User: The target is a bacterial transcriptional activator domain-containing protein from Pseudomonadota, possibly just one domain of it. The site is a mostly helical surface bordered by loops, and the binder is a nanobody.

Target sequence: MFDLQQLPVSVPATDEHRNYPLHIYTLGRFSVSRGIEPIRFARKAQHRPLELLKVLVALGGREVATDQLAMALWPESEGDEAYNAFEITLHRLRRLVGVDKALVLSNGLLTLDNQLCWVDVWAFEQATGQAEALLNSSQPDPDELAILSSRLLSLYHGHFLGRETPEPWSISLRERLRSKFLRHLMDVARHWERVGRHEAAIQCYLKGLEVDDLAEIFYQRLMVCYHQLGRRSEALAVYRRCRTTLSLILSITPSAATEAIHRRLI

Starting nanobody: EVQLVESGGRLVRTGGSLRLSCAASGSISSLNSIGWFRQAPGKEREVVALIFPIFDATWHADFVKGRFTISRDNAKNTVYLQMNSLKPEDTAVYYCAAADEFLNFGYWGQGTQVTVSS

Co-folded model of the target and the binder:
């Protein structure tokens, strides 16, 4: 059962912000809020403290080794210099976020406290796990599945750290979250197709193409769904978009599987 | 930008029924969420029921389950709240609200008063 506390509903008087003093948004952009007020990052000197927070989230945010953080932030520096820079940077980060005990250093391990901090990556991972478990059940409740999917849409607005140039420490998480999101959309959409809810499937596939417009399988499923609904002109428009996009970006033509679907539409 | 206009609030007796309407200025079918909130005098605003239009799903708060039903008419861009078995505790201003892509409810109607008398 989907409980109210898991619903990502935000209203000024009763929203999730009142339960967590610090909110960290990384999916599609980087932003930090203290309550409902965004923390403003106007100074160049604040770059390193914020980068420490980004690396901490990228490495899971729980019991992350300080030498691992220092190596990520100062890969050219020798050990003592990197550790001294780390200590100064952590002090500045604590002052910047202004939430007592949000960043806990114990026995050389740094933790972002999950009672004081809400992190969109953590919420996303939890929601994808719940959705996967539901889809693996014998008869998934379609309303529960749709609510979880709506929550995932509200959380995933693009790559981890958005348009920032990917750093080596961010690449693995960035691609894992993208893959999880796309897999979820495909699995839910295939479920909708199996139960005859083709309009819902179309919405999932269209969202998938917003994230990855080179994913030929999404074009294929869209064409099939529109055809099933008798919307032939829209199915043909999807084929043209697929052909144009693949030609422009990859200098290739659609696969044999895509052409076979197209031939059924002519 | 979505403009929302509520209607249907009035005085009803305990045990009675009432239907609220929320007319939207644009399509509701692509919104991440739209629904009903309420605020009684001296109390915090609380969520009553929500629709998630993209996936055609609804959610109702526990305190209204079995009594209130949210629904929609996409052609009319209208959301409804059917309220049955009304209690004095349901007395409040009822607001229609719509969420942005982050599920932040940033679009609000002016509210409609519902009063349940003994």
């Amino acid at each position: 059962m989907f409980d109210l506390q898991q619903l990502p509903v935000s209203v000024p008087a009763t929203d999730e912000h009142r339960n967590y003093p610090l909110h960290i948004y990384t999916l599609g952009r980087f932003s930090v809020s203290r309550g409902i007020e965004p923390i403003r990052f106007a100074r160049k000197a604040q770059h390193r403290p914020l980068e420490l927070l980004k690396v901490l989230v990228a490495l899971g945010g729980r019991e992350v080794a300080t030498d691992q953080l220092a190596m990520a932030l100062w890969p050219e520096s020798e050990g003592d210099e990197a550790y001294n820079a780390f200590e100064i940077t952590l002090h500045r980060l604590r002052r910047l976020v202004g939430v007592d005990k949000a960043l806990v250093l114990s026995n050389g391990l740094l933790t972002l406290d999950n009672q004081l901090c809400w992190v969109d990556v953590w919420a996303f991972e939890q929601a994808t796990g719940q959705a996967e478990a539901l889809l693996n059940s014998s008869q998934p409740d379609p309303d529960e599945l749709a609510i979880l999917s709506s929550r995932l849409l509200s959380l995933y607005h693009g790559h981890f750290l958005g348009r920032e140039t990917p750093e080596p420490w961010s690449i693995s998480l960035r691609e894992r979250l993208r893959s999880k999101f796309l897999r979820h959309l495909m699995d839910v959409a295939r479920h909708w197709e199996r139960v005859g809810r083709h309009e819902a499937a179309i919405q999932c596939y269209l969202k998938g193409l917003e994230v990855d417009d080179l994913a030929e399988i999404f074009y294929q499923r869209l064409m099939v769904c529109y055809h099933q609904l008798g919307r032939r002109s829209e199915a043909l428009a999807v084929y043209r978009r697929c052909r144009t996009t693949l030609s422009l970006i990859l200098s290739i033509t659609p696969s044999a599987a895509t052409e076979a679907i197209h031939r059924r539409l002519i | 930008e979505v403009q929302l206009v509520e209607s249907g609030g009035r005085l009803v007796r305990t045990g009675g029924s009432l239907r609220l309407s929320c007319a939207a200025s644009g399509s509701i079918s692509s919104l991440n969420s739209i629904g009903w909130f309420r605020q009684a005098p001296g109390k915090e605003r609380e969520v009553v029921a929500l629709i998630f239009p993209i996936f055609d799903a609804t959610w109702h708060a526990d305190f209204v389950k079995g009594r209130f039903t949210i629904s929609r008419d996409n052609a009319k861009n209208t959301v409804y709240l059917q309220m049955n078995s009304l209690k004095p505790e349901d007395t409040a201003v009822y607001y229609c609200a719509a969420a942005d892509e982050f599920l932040n409810f940033g679009y609000w109607g002016q509210g409609t008063q519902v009063t349940v008398s003994s």

How do the two meet?

Advisor: Every structure and outcome here is a computed prediction, untested by experiment. In the binder's CDR2, Phe52 rests on target Ile147 and Ser150, Ile54 on target Gln203, and Trp59 on target Leu7 and Ile147. Binder Phe55 sits among target Ala146, Ser149, Ser150, Leu153 and Cys204. In CDR3, Glu101, Phe102 and Leu103 cover a patch formed by target Arg29, Ser154 and His157. Numbering runs sequentially along each chain, without an antibody scheme.

User: Taking that design as the reference, what does the swap F102W do?

Advisor: It is predicted to improve binding, and this variant becomes the reference. The old CDR3 phenylalanine lies against target Arg29 and His157, whereas the tryptophan, in a shifted pose, meets Ile147, Ser150 and Arg151. Binder Phe55 also reaches target Ala200, while binder Glu101 and Leu103 lose their packing. The gain may owe as much to the new seating as to the larger ring.

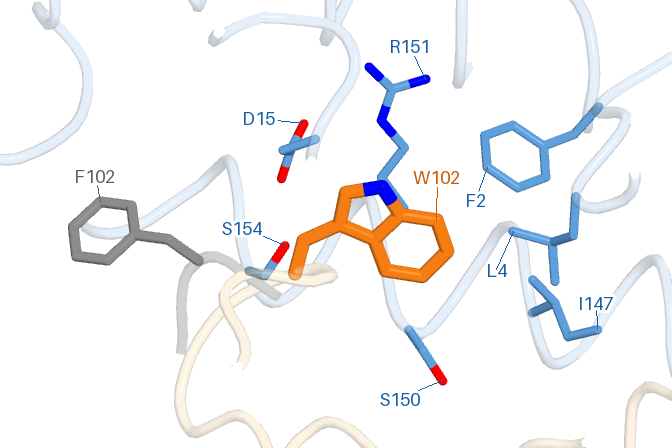
F102W with the old binder overlaid on the new pose, showing the old side chain in gray, the new in orange, and target residues including Ile147, Ser150 and Arg151 in blue. The close-ups each come from a single predicted structure, whose polar contacts are dashed; only those that persist from model to model count as bonds in the text.

User: What about F105Y, also in CDR3?

Advisor: Predicted affinity falls sharply, so Phe105 stays. The phenylalanine has no stable target contact, while the tyrosine reaches target Thr14. The pose moves, and binder Trp102 gives up target Ile147 and Arg151 for Arg29. Several new contacts appear, but they seemingly cannot make up for displacing that ring.

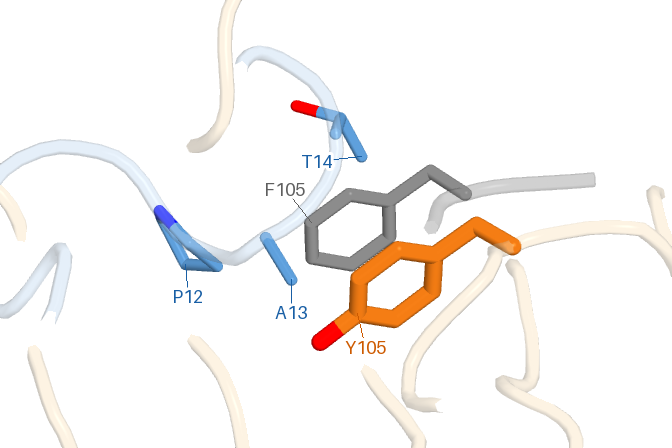
F105Y beside target Pro12, Ala13 and Thr14.

User: And E101L?

Advisor: This variant is expected to be a much weaker binder and is dropped. Glutamate and leucine alike only graze target His157 from CDR3. The pose shifts, but the contacts do not explain the loss.

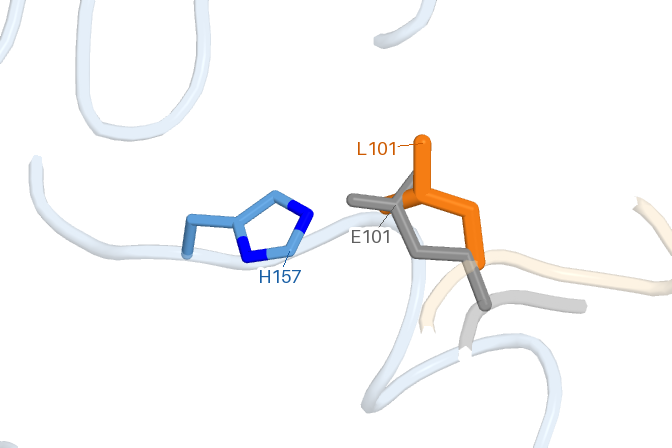
E101L next to target His157.

User: How does A57G in CDR2 fare?

Advisor: The predicted effect is positive, and Gly57 joins Trp102 in the reference. Alanine sits against target Asp143, while glycine only brushes Asp143 and Ala146. The binder resettles, and its Trp102 leaves target Ile147. No added contact explains the gain, though glycine's flexible backbone might help the loop settle in this particular design.

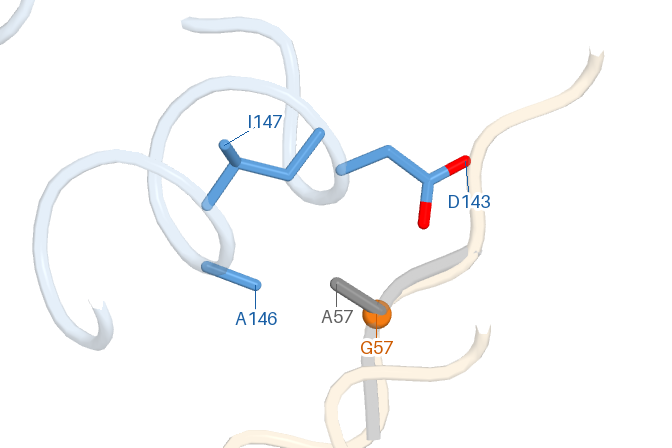
A57G with target Asp143, Ala146 and Ile147.

User: What happens with F52D?

Advisor: It is predicted to impair binding severely, and the reference stands. In CDR2, Phe52 covers target Ile147 and Ser150. With aspartate there, the binder cannot be placed reliably, so its contacts are unknown. A short, charged side chain is probably a poor substitute for a ring lying on a hydrophobic isoleucine.

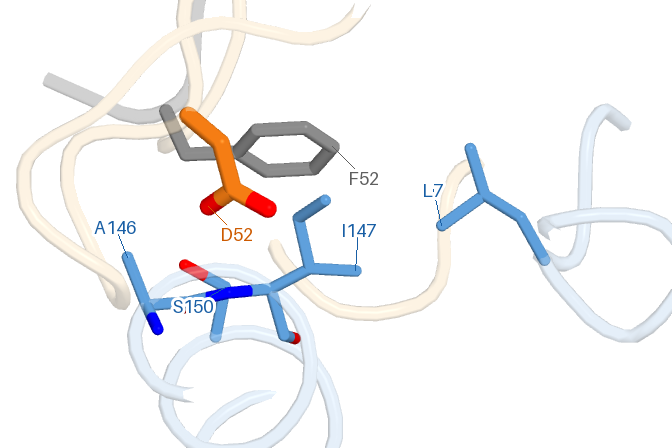
F52D overlaid on the earlier design's pose, with target Leu7, Ala146, Ile147 and Ser150.

User: What about D100R/W102F, both in CDR3?

Advisor: The pair is predicted to bind better and is carried forward. Binder position 100 has no lasting target contact as either aspartate or arginine. Trp102, which in the outgoing reference lies on target His157, gives way to a phenylalanine nestled among target Thr14, Ile147, Ser150 and Arg151. In this shifted pose its backbone hydrogen-bonds to target His17 and Ser154, and binder Glu101 also bonds to that serine.

Neither swap can take the credit alone. The starting design also has Phe102, with quite different contacts, which suggests that the rest of the binder determines where this ring lands.

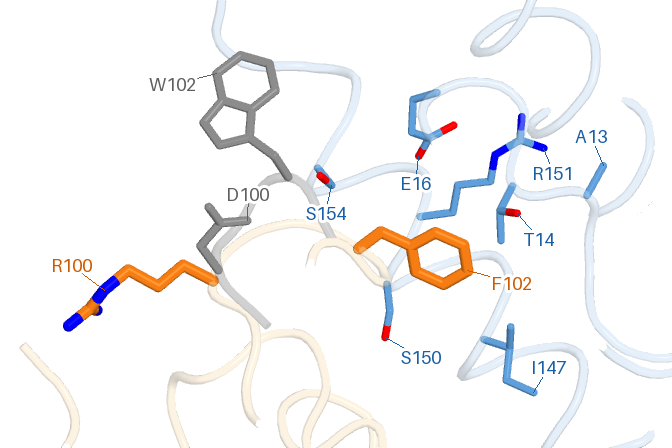
D100R/W102F with the old binder overlaid on the new pose, near target Thr14, Ile147, Ser150, Arg151 and Ser154.

User: What does G57N do?

Advisor: Predicted affinity falls steeply, so glycine remains. Where glycine hardly meets the target, asparagine hydrogen-bonds to the backbone of target Asp143 and leans on Ala146. However, the pose shifts, binder Thr58 loses its backbone hydrogen bond to target Asp143, and binder Trp59 leaves target Pro8. The larger side chain may make its own contacts at the expense of the loop's overall fit.

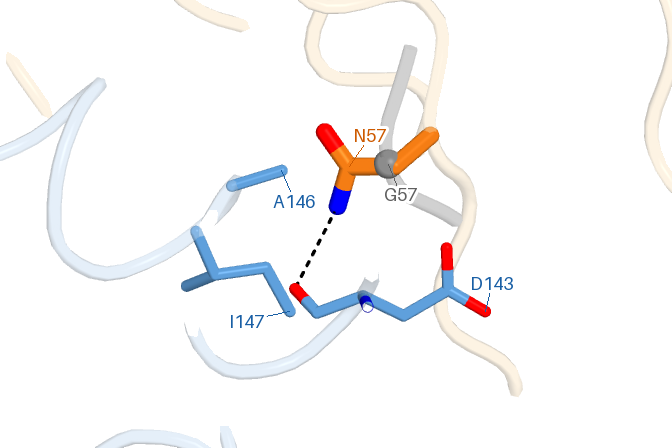
G57N beside target Asp143, Ala146 and Ile147.

User: And I54K/D56G in CDR2?

Advisor: The predicted effect is strongly negative, and neither swap is kept. Binder Ile54 packs against target Leu153 and Gln203, which lysine only skims. Binder Asp56 lightly touches target Asp143, Ala146 and Arg197, while glycine, in the altered pose, holds no steady contact. Losing hydrophobic packing beside the leucine is a plausible cause, but this variant cannot separate the two swaps.

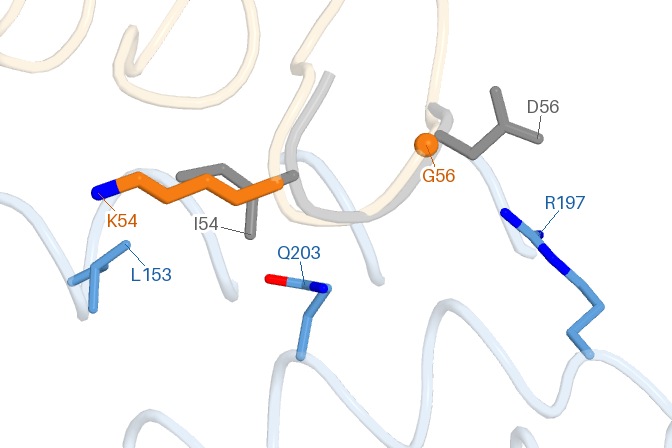
I54K/D56G with target Leu153, Arg197 and Gln203.

User: How about F52R?

Advisor: This variant is predicted to bind far worse and is set aside. It removes the ring that covers target Ile147 and Ser150, and no dependable pose emerges. Since both charges fare badly here, the likely problem is the loss of a nonpolar, aromatic surface.

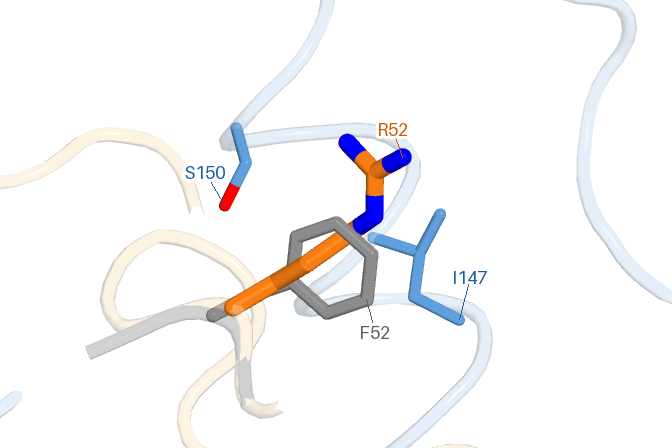
F52R overlaid on the earlier design's pose, with target Ile147 and Ser150.

User: What does N32D do in CDR1?

Advisor: It is predicted to impair binding greatly, so Asn32 stays. The asparagine hydrogen-bonds to the backbone of target Ser150, whereas aspartate merely brushes Ser150 and Ser154. As the pose moves, binder Glu101 loses its bond to target Ser154, although binder Leu103 gains target Leu7. Aspartate has nearly the same shape but lacks the amide's hydrogen-bond donor, which is probably what a backbone carbonyl needs here.

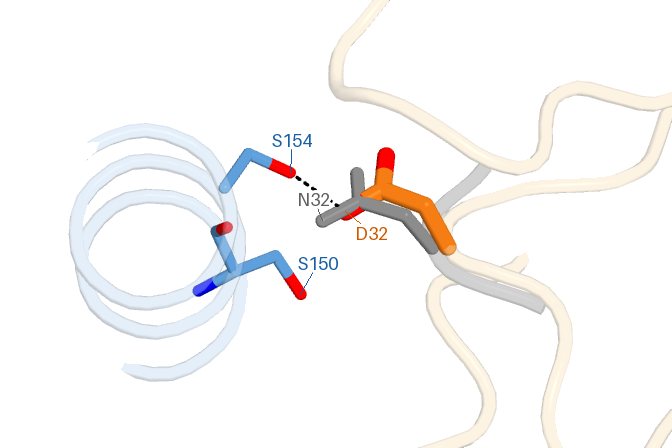
N32D near target Ser150 and Ser154.

User: And T58V?

Advisor: Predicted affinity is about the same, and the reference keeps threonine. The pose shifts, but either CDR2 residue hydrogen-bonds to target Asp143 through its own backbone, so the threonine hydroxyl appears dispensable.

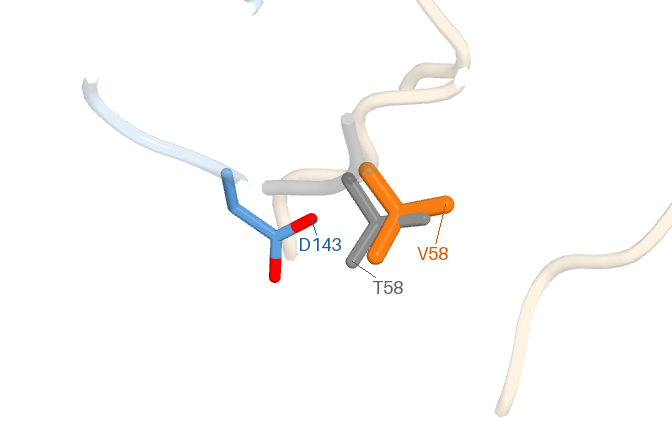
T58V beside target Asp143.

User: What comes of F102W/G106D in CDR3?

Advisor: The variant is expected to be a weaker binder and is not adopted. Tryptophan keeps target Ser150 and Arg151 but loses phenylalanine's packing on Thr14 and Ile147 and its backbone bonds to His17 and Ser154. The hydrogen bonds from binder Asn32 and Glu101 go too. Binder position 106 has no stable target contact either way.

The bigger ring may fit this arrangement poorly, despite its predicted benefit in the starting design. Replacing a flexible glycine with aspartate could also disturb the loop, so the cause stays open.

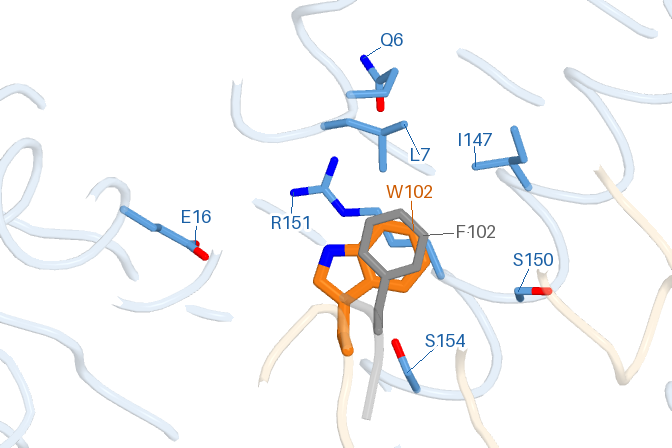
The F102W swap of this pair, with target residues including Ile147, Ser150, Arg151 and Ser154.

User: What if G57A restores the original alanine?

Advisor: The predicted effect is roughly neutral, and Gly57 stays. Alanine rests on target Asp143 and Ala146, which glycine only grazes. Binder Thr58 loses its bond to that aspartate, while binder Phe55, Glu101 and Leu103 gain contacts that may compensate. Glycine's earlier advantage thus seems to depend on context, with both small residues fitting where asparagine does not.

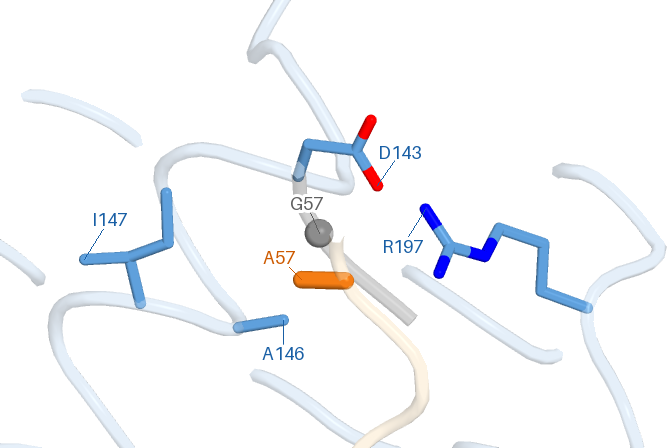
G57A with target Asp143, Ala146, Ile147 and Arg197.

User: How does T58N compare?

Advisor: It is predicted to bind about as well as the reference, which is retained. The backbone bond to target Asp143 survives a shift in pose. Binder Glu101 gains a hydrogen bond to target His157, and binder Trp59 loses target Pro8, with no evident net effect.

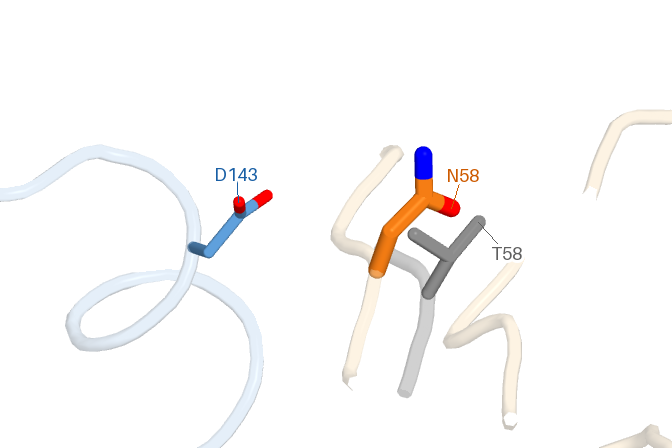
T58N next to target Asp143.

User: What about F55V in CDR2?

Advisor: Predicted affinity falls a long way, so Phe55 is kept. Valine still touches target Ala146, Ser149 and Ser150, but it does not reach Leu153 and Cys204 as the ring does. Binder Asn32 gains hydrogen bonds to target Ser150 without rescuing the variant. Being hydrophobic is apparently not enough here, and the side chain also needs length.

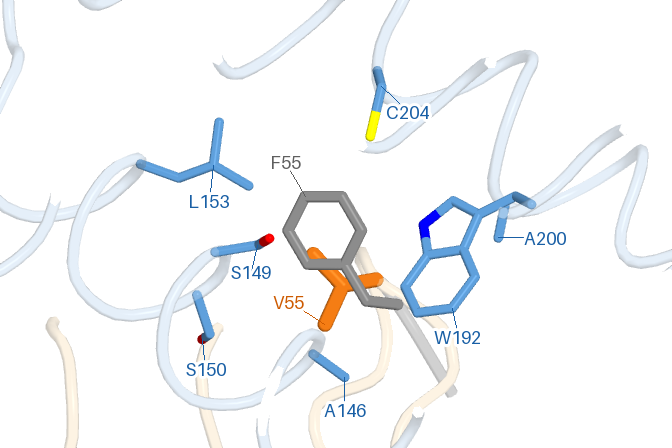
F55V among target residues including Ala146, Ser149, Ser150, Leu153 and Cys204.

User: And D56G/T58I?

Advisor: Together they are predicted to leave binding essentially unchanged, and neither is carried forward. Like the aspartate, binder Gly56 skims target Asp143, Ala146 and Arg197, and binder Ile58 preserves the backbone bond to Asp143. Binder Glu101 adds a bond to target His157. Since D56G is tolerated here, the lysine becomes the likelier cause of the loss with I54K/D56G.

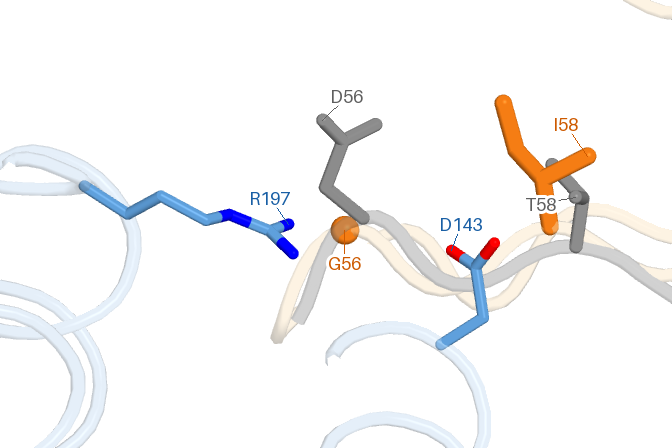
D56G/T58I with target Asp143 and Arg197.

User: What does T58R do?

Advisor: This variant is expected to be a similarly strong binder, so the reference holds. The pose shifts and binder Trp59 loses target Pro8, but arginine makes the same backbone bond to target Asp143. A contact made through the main chain would explain why such different side chains are accepted.

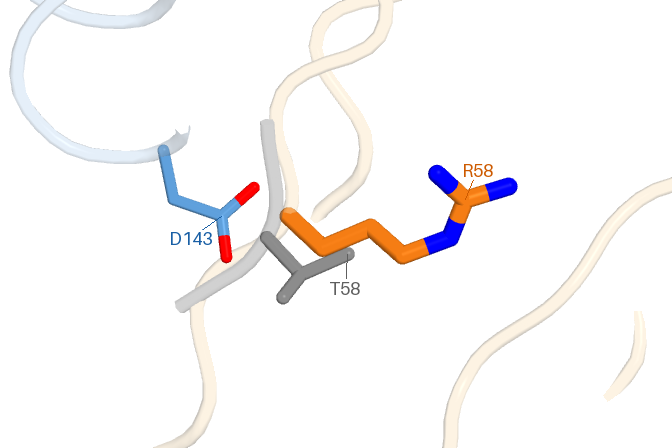
T58R beside target Asp143.

User: Which design comes out best overall?

Advisor: The reference reached with D100R/W102F, which is predicted to bind far better than the start and has a confidently modelled interface. Because position 102 returns to phenylalanine, its net change is just A57G/D100R. Neither new residue makes a substantial target contact, so they presumably act through the shape or seating of the loops.

Final nanobody: EVQLVESGGRLVRTGGSLRLSCAASGSISSLNSIGWFRQAPGKEREVVALIFPIFDGTWHADFVKGRFTISRDNAKNTVYLQMNSLKPEDTAVYYCAAAREFLNFGYWGQGTQVTVSS

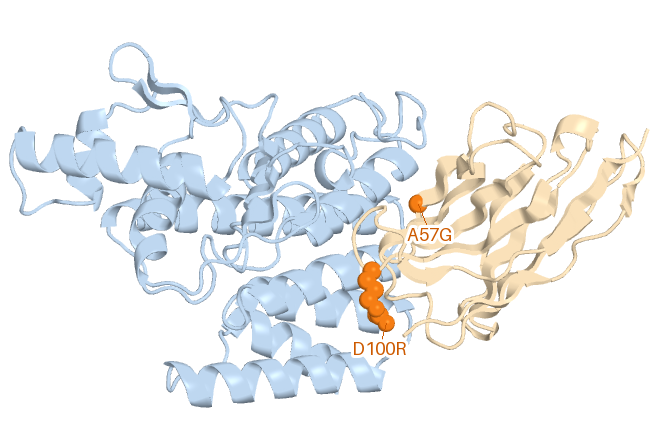
The whole final complex, with the target in pale blue, the binder in pale orange and the A57G/D100R changes as orange spheres.

User: What does this target want from a binder?

Advisor: The predictions favor aromatic and hydrophobic side chains along the target's helical stretch from Ala146 to Ser154. Binder Phe52 covers target Ile147 and Ser150, binder Phe55 reaches target Leu153 and Cys204, and binder Ile54 lies on target Leu153 and Gln203. Binder Trp59 spans target Leu7, Pro8, Val11 and Ile147. Binder position 102 supplies another ring, in the best design a phenylalanine against target Thr14, Ile147, Ser150 and Arg151.

Around this core, they favor a hydrogen-bond donor at binder Asn32, glutamate at 101 facing target Ser154, and glycine or alanine at 57. Binder Arg100 belongs to the best combination, though its own contribution is not isolated. Binder position 58 bonds through its backbone and accepts every side chain tried.

They disfavor charge at binder positions 32 and 52 and probably 54, a short side chain at 55, asparagine at 57, leucine at 101 and tyrosine at 105. A swap that adds a contact can still lower predicted affinity, so each is best judged by what happens across the whole interface.